Interviewer: The target is a DUF3870 domain-containing protein from Actinomycetes.

Its sequence is: MIVAEVQPVHWDTAPVAKRDSIIVIGYARVAAGAAAHAVQEHLAISLRIDRETHVVTEVDSTAATGLVRRWLAELLTGVDFSADITPLLAEIETAYLGHGNGAIRQAIGDAWRRYAARAAK

The starting nanobody is: QVQLVESGGGMVQPGGSLRLSCAASGFEFEFSSMSWVRRAPGKGPEWVSTINAFLNEGSYAESVEGRFTISRDNAKNTLYLQMNSLKPEDTALYYCAKGTYFRREPSLEYWGQGTQVTVSS

Predicted complex (target, then binder):
């Protein structure tokens, strides 16, 4: 007797890249005197990272303006977090003229530390 | 400005031990891979060890594997090289360098002045 095979929807048929990625969020406090602090006390930068390659694939943030949010996404997408990221941090230091430069670099560093700690296990 | 200052060299007998230090400044040390490179008299640079910032794991040249241990203290911005079971062929000027040097020609951006290690009876 041939039993008709009912194949359930395979819940792990998602692309391998999605199953091998993780969301990491880095935080920094925004300086009390900055205009961004009046809106939000913390800067958060959210990164989707491919765990196999350690490359950032998606970026979002709570930066106060859409231009800065888009700029951060453009800058961080494609960054290999397993490589030396000090050139990235140096670029931000010189390319972002305004309050919050330190917070941006701190939030990126916080995300990196959190991801590095996870990846080491 | 990036600065790297090596110390801890000296004269030791074969079988002895030394611990080299490298004080780093002018960059975000925590996120940088760091390397030790040595230059014996009359020879070109030879890679010794690299510590990857991301995984905090050391890699070593075959000639020193099992005898040398690279480590770092991010709170003090200091890189270390513990050298045990020293041999006369370990005699060289030891440099601290910012960056990765694994399996490639030296392309390290910044070097210190070096610290001399002499192993002799």
């Amino acid at each position: 007797m041939i039993v008709a095979e009912v194949q359930p929807v395979h819940w792990d048929t998602a692309p391998v890249a999605k199953r091998d990625s993780i969301i990491v969020i880095g935080y920094a406090r925004v300086a009390a005197g900055a205009a961004a602090h009046a809106v939000q006390e913390h800067l958060a930068i959210s990164l989707r990272i491919d765990r196999e390659t350690h490359v950032v694939t998606e970026v979002d943030s709570t930066a106060a303006t859409g231009l800065v949010r888009r700029w951060l996404a453009e800058l961080l997408t494609g960054v290999d977090f397993s490589a030396d990221i000090t050139p990235l941090l140096a670029e931000i230091e010189t390319a972002y003229l305004g309050h919050g430069n330190g917070a941006i670099r701190q939030a990126i560093g916080d995300a990196w530390r959190r991801y590095a700690a996870r990846a080491a296990k | 400005q990036v600065q790297l200052v090596e110390s801890g060299g000296g004269m030791v007998q074969p079988g002895g031990s030394l611990r080299l230090s490298c004080a780093a400044s002018g960059f975000e040390f925590e996120f940088s891979s760091m390397s030790w490179v040595r230059r014996a008299p009359g020879k070109g640079p030879e890679w010794v060890s690299t510590i990857n910032a991301f995984l905090n794991e050391g890699s070593y040249a075959e000639s020193v594997e099992g005898r040398f241990t690279i480590s770092r203290d991010n709170a003090k911005n200091t890189l270390y090289l513990q050298m045990n079971s020293l041999k006369p062929e370990d005699t060289a000027l030891y440099y601290c360098a910012k960056g990765t040097y694994f399996r490639r020609e030296p392309s390290l951006e910044y070097w210190g002045q070096g610290t001399q290690v002499t192993v002799s009876s």

Designer: Every binding outcome here, like every structure, comes from prediction rather than measurement.

Interviewer: With residues numbered sequentially along each chain, the first trial puts G58A and S107T into the binder. What's their effect on binding?

Designer: Positive, by prediction, so this variant becomes the template, the design that further mutations build on. Neither position 58 in CDR2 nor 107 in CDR3 holds a steady contact with the target, before or after. Elsewhere, binder Leu55 gains packing against target Ala120. The benefit may be indirect, and neither mutation can be credited alone.

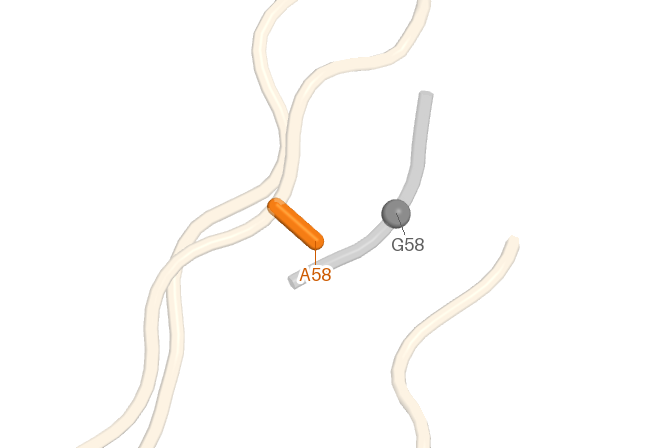
G58A is shown with no target residue near enough to draw; close-ups use gray for the old side chain, orange for the new and blue for the target. Dashes in these pictures mark polar contacts in a single prediction; the text goes by what most predictions agree on, which may be fewer bonds.

Interviewer: True or false: the S32M variant would outperform the template in binding.

Designer: False, it is predicted to underperform badly. Binder Ser32, in CDR1, hydrogen-bonds to Asp84 in a target loop. Methionine is longer and lacks the hydroxyl for that bond, and the variant cannot be placed reliably on the target.

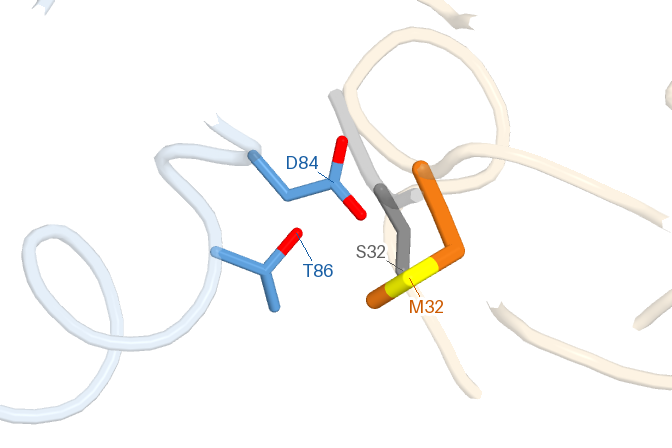
S32M is shown with target Asp84 and Thr86.

Interviewer: How do E30D and Y101R together alter the way the binder recognises the target?

Designer: Predicted recognition worsens. Binder Glu30, in CDR1, lies against target Arg113 and forms a salt bridge with it, while Tyr101, in CDR3, only grazes target Ala83 and Asp84. The shorter aspartate may reach the arginine less well, but the variant's placement is uncertain and either mutation could be responsible.

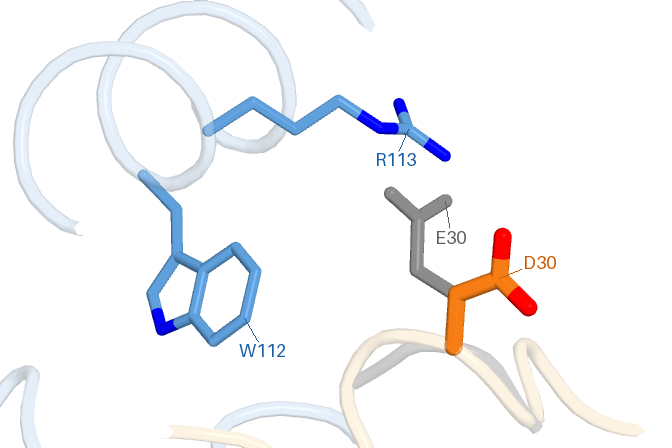
E30D is shown with target Trp112 and Arg113.

Interviewer: Is the F102K variant worth pursuing?

Designer: Not for binding, which is predicted to stay about the same. Binder Phe102, in CDR3, rests against target Pro87 and Leu88, whereas lysine finds no lasting partner. That hydrophobic contact seems to contribute little.

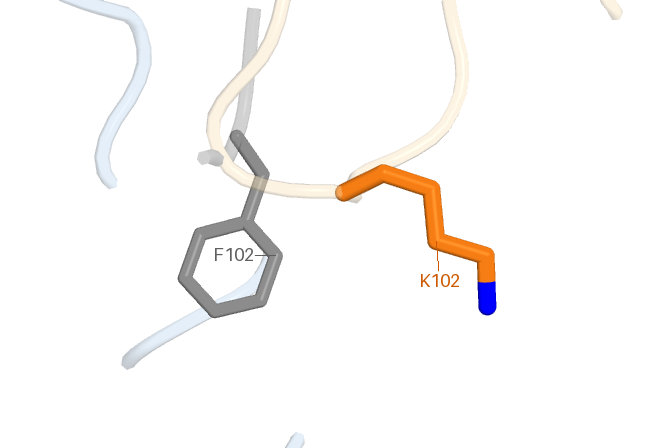
F102K is shown with the old binder laid onto the new pose and no target residue near enough to draw.

Interviewer: What's the binding verdict on S32F?

Designer: Unfavorable: much weaker predicted binding. Phenylalanine cannot make the serine's hydrogen bond to target Asp84, and no dependable pose emerges. Together with the methionine result, this suggests that the position needs a small polar side chain, though added bulk and the lost hydroxyl can't be told apart.

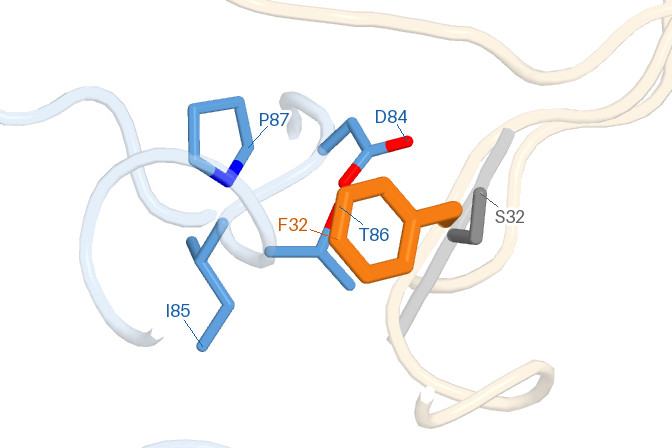
S32F is laid onto the template's pose, with target Asp84, Ile85, Thr86 and Pro87.

Interviewer: What's the effect of S33A with L55R?

Designer: Neutral, as modelled, so neither is kept. Binder residue 33 hydrogen-bonds to target Asp84 through its backbone, which alanine does as well as serine. In CDR2, Leu55 sits against target Ala119 and Ala120, and arginine exchanges that packing for a hydrogen bond to the backbone of Ala119. One contact may roughly make up for the other.

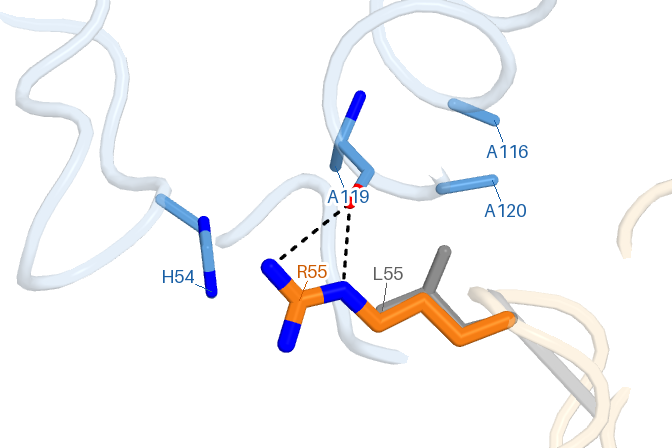
L55R is shown with target His54, Ala116, Ala119 and Ala120.

Interviewer: True or false: G99N would bind better than the template.

Designer: False, it is expected to bind far worse. Binder Gly99, in CDR3, just brushes target Asp84, and with asparagine the complex has no convincing arrangement. So light a contact doesn't explain the loss. There may be no room for a side chain, or the loop may need a backbone shape that glycine adopts most easily.

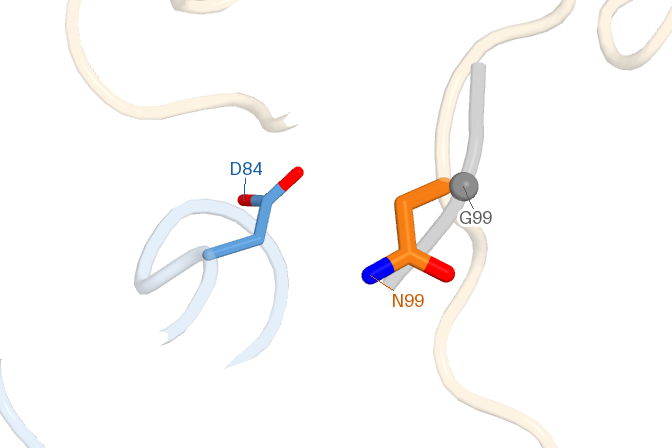
G99N is laid onto the template's pose, with target Asp84.

Interviewer: How does F54H alter recognition?

Designer: It worsens sharply in the prediction. Binder Phe54, in CDR2, nestles among the target's His54, Phe81, Ser82, Trp112, Tyr115, Ala116 and Ala119. That largely aromatic and nonpolar patch suits a phenyl ring. Histidine is also a flat ring, but probably too small and polar here, and the variant has no reliable pose.

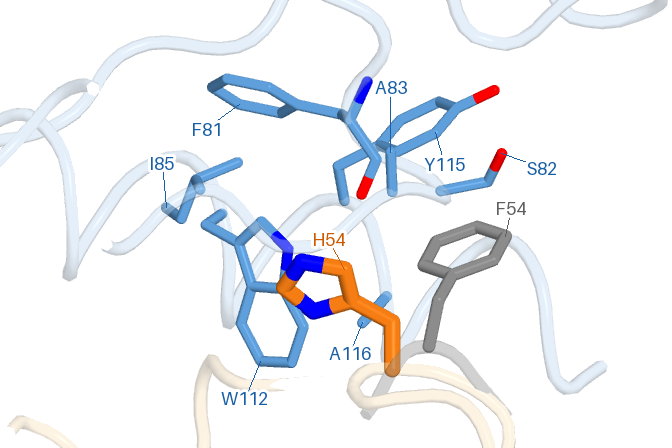
F54H is laid onto the template's pose, with target residues including Phe81, Trp112 and Tyr115.

Interviewer: Is F54Q worth pursuing for binding?

Designer: No, it is predicted to bind much worse. Glutamine puts a flexible, polar amide where the phenyl ring meets target Phe81, Trp112 and Tyr115, and the binder's placement again becomes uncertain. Both replacements point to a need for hydrophobic surface.

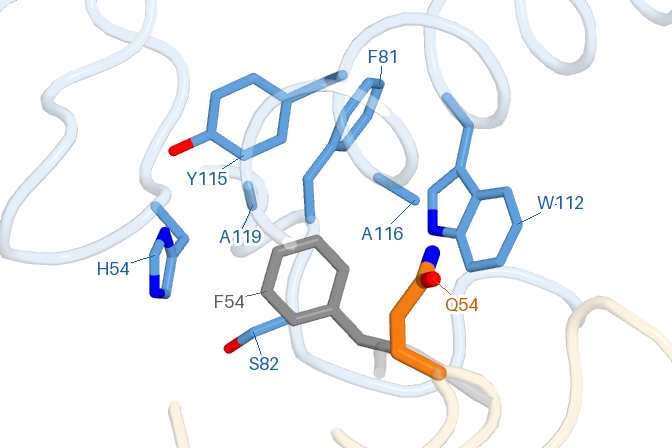
F54Q is laid onto the template's pose, with target residues including His54, Phe81, Trp112 and Tyr115.

Interviewer: What's the verdict on Y101F?

Designer: Unfavorable: weaker computed binding. Binder Tyr101 hardly reaches target Ala83 and Asp84, while phenylalanine, lacking the hydroxyl, settles against both. More contact is thus no guarantee of a better design. Perhaps a wholly nonpolar ring is a poor neighbor for the charged Asp84.

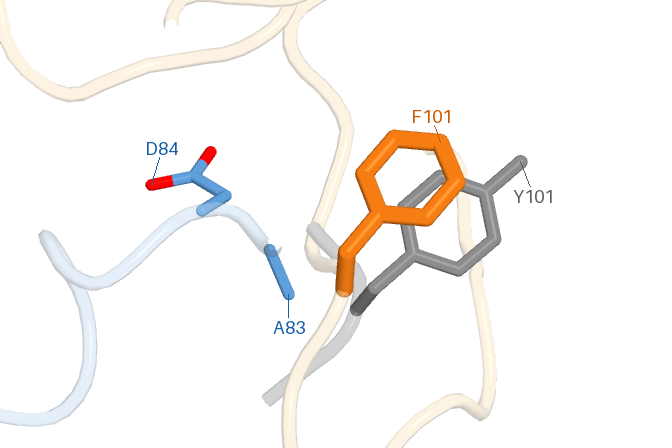
Y101F is shown with target Ala83 and Asp84.

Interviewer: What's the effect of F54L?

Designer: Negative, though the predicted loss is smaller than with histidine or glutamine. Leucine keeps the ring's partners except target Ala119. Elsewhere, binder Glu30 gains packing against target Trp112, and binder Phe31 forms a backbone-to-backbone hydrogen bond with target Ile85, without making up the difference. I infer that hydrophobicity does part of the job at position 54, and the ring's size and shape do the rest.

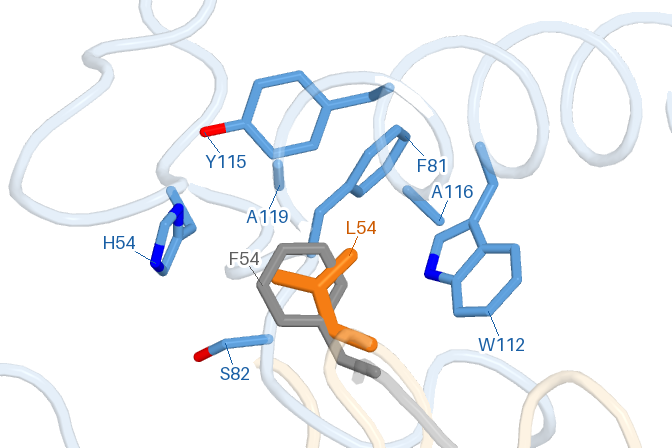
F54L is shown with target residues including Phe81, Trp112, Tyr115 and Ala119.

Interviewer: True or false: G99T would outperform the template.

Designer: False, its predicted binding falls far short. Threonine puts a branched side chain where glycine skims target Asp84, and no trustworthy pose results. Since asparagine fares similarly, the likely need is for glycine's small size or backbone freedom.

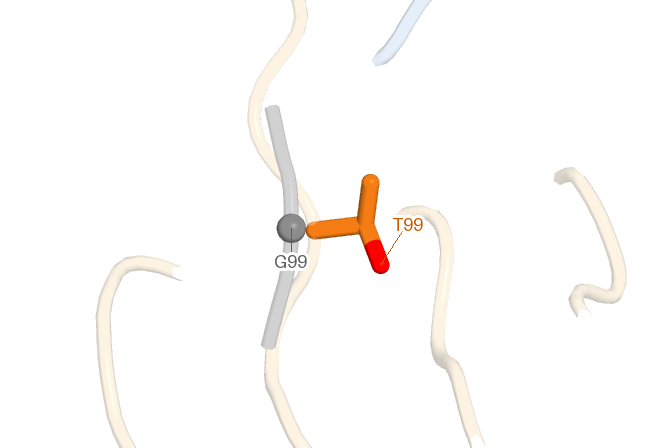
G99T is laid onto the template's pose, with no target residue near enough to draw.

Interviewer: How does E28D change the way the binder recognises the target?

Designer: Modelled recognition worsens. Binder Glu28, in CDR1, forms a salt bridge with target Arg105 in the starting design, although in this template it only lightly touches Thr86, Leu89 and Arg105. Aspartate keeps the charge but is one carbon shorter, so reach may matter. The variant's pose is too uncertain to confirm that.

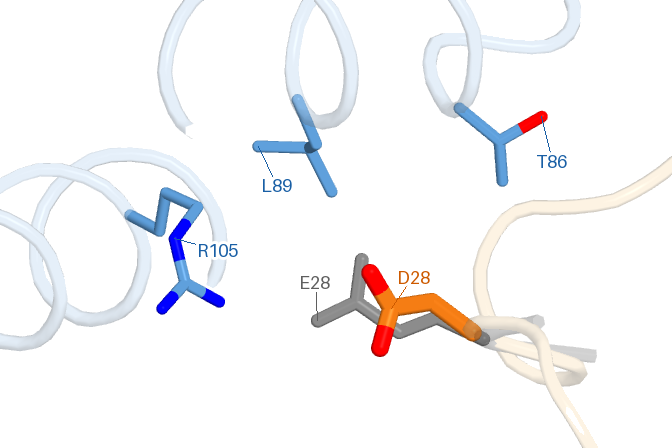
E28D is shown with target Thr86, Leu89 and Arg105.

Interviewer: Is the N52K variant worth pursuing?

Designer: Yes, it is predicted to bind better, and N52K joins G58A and S107T in the template. Binder Asn52, in CDR2, scarcely meets target Ser82, whereas the longer lysine hydrogen-bonds to that residue's backbone. Binder Ser33 also gains a hydrogen bond to target Asp84 as Ser32 loses its own. Binder Phe31 stops packing against target Arg113, and binder Lys98 loses its hydrogen bond to target Thr86. Lysine's reach may help, but as part of a wider rearrangement.

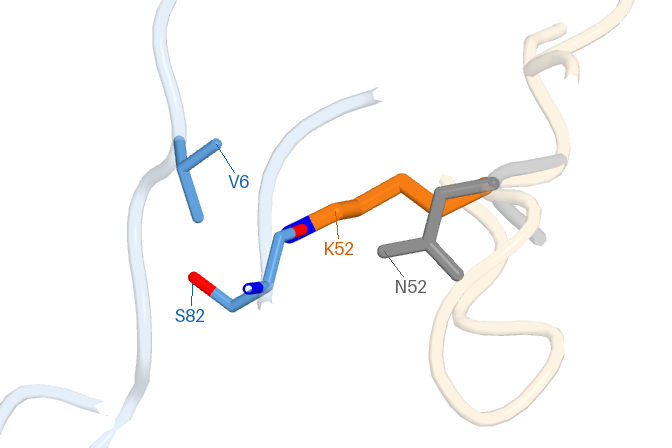
N52K is shown with target Val6 and Ser82, the old binder laid onto the new pose.

Interviewer: What's the binding verdict on E28K with K98S?

Designer: Unfavorable: far weaker predicted binding, and the pose shifts. In this template binder Glu28 has its salt bridge to target Arg105, while lysine there merely grazes target Thr86. In CDR3, Lys98 lightly touches that same threonine, and serine makes no steady contact. Reversing a charge near an arginine is a plausible cause, but the trial doesn't separate the two mutations.

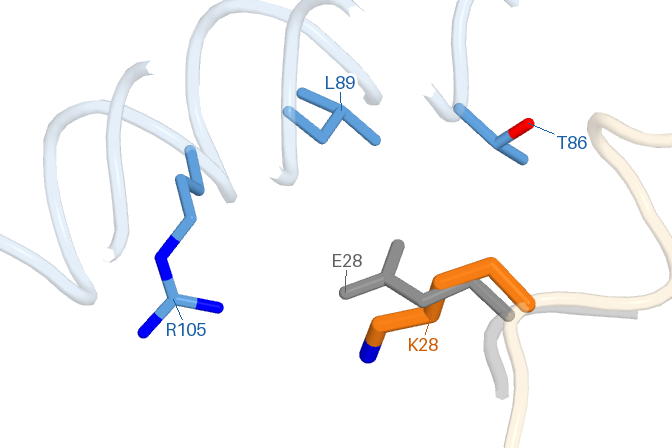
E28K is shown with target Thr86, Leu89 and Arg105.

Interviewer: What does F102Y do for binding?

Designer: Neutral is the prediction, so the template stays. Binder Phe102 has no stable target contact in this template. Tyrosine leans on target Pro87, while binder Ser33 loses a hydrogen bond to target Asp84. As with lysine, the side chain at 102 seems to matter little.

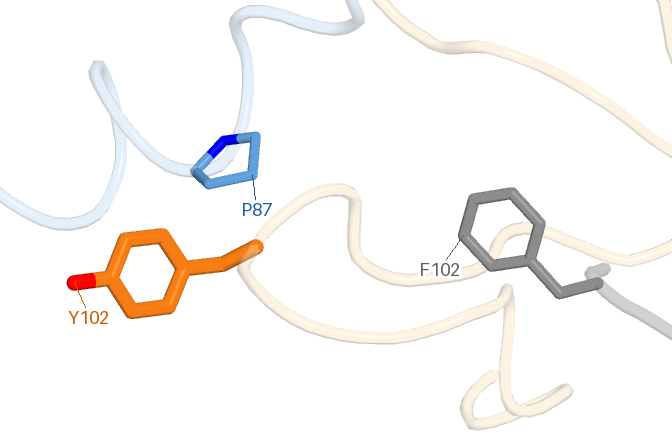
F102Y is shown with target Pro87, the old binder laid onto the new pose.

Interviewer: True or false: Y101D would outperform the template in binding.

Designer: True, by prediction, and the mutation is kept. Neither tyrosine nor aspartate at 101 holds a steady target contact here, so direct contacts don't explain the gain. Elsewhere, binder Glu28 gains packing against target Leu89, binder Phe31 returns to target Arg113, and binder Ser32 recovers its hydrogen bond to target Asp84. Binder Ser33 loses a hydrogen bond to Asp84, and Lys52 loses its bond to the backbone of target Ser82. A small charged residue in CDR3 may let CDR1 sit differently.

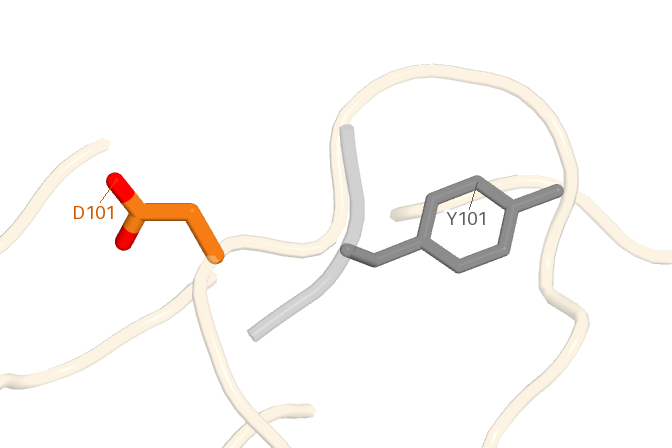
Y101D is shown with the old binder laid onto the new pose and no target residue near enough to draw.

Interviewer: Which design is best overall?

Designer: The one carrying N52K, G58A, Y101D and S107T. It is predicted to bind far better than the starting nanobody, with moderate confidence in the modelled interface.

Its sequence is: QVQLVESGGGMVQPGGSLRLSCAASGFEFEFSSMSWVRRAPGKGPEWVSTIKAFLNEASYAESVEGRFTISRDNAKNTLYLQMNSLKPEDTALYYCAKGTDFRREPTLEYWGQGTQVTVSS

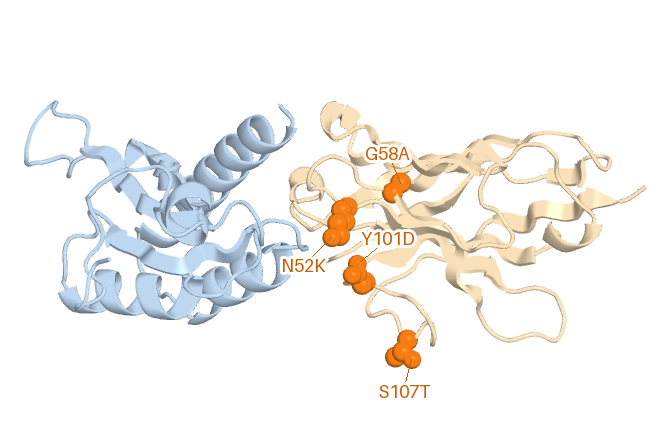
The whole final complex is shown with the target pale blue, the binder pale orange and the side chains that differ from the start as orange spheres.

Interviewer: What does this target want from a binder?

Designer: The predictions favor an aromatic core with polar contacts around it. Binder Phe54 fills the patch around target Trp112 and Tyr115, flanked by Ala53 against Trp112 and Leu55 against Ala119 and Ala120. Binder Phe31, which no trial varies, covers target Ile85, Leu89, Gly109, Trp112 and Arg113. Target Asp84 takes hydrogen bonds from the binder's small Ser32 and the backbone of Ser33, and target Thr86 takes one from binder Lys98. Glutamates at binder positions 28 and 30 pair with the target's helical Arg105 and Arg113.

Around that core, the predictions favor lysine at binder position 52, aspartate at 101, and Ala58 with Thr107 as a pair, although none holds a steady target contact in the final model. Position 102 tolerates both replacements tried. They argue most strongly against bulky nonpolar residues at 32, polar residues at 54 and replacing Gly99. Leucine at 54, aspartate at 28 and phenylalanine at 101 also weaken predicted binding, as do the pairs E30D with Y101R and, more severely, E28K with K98S.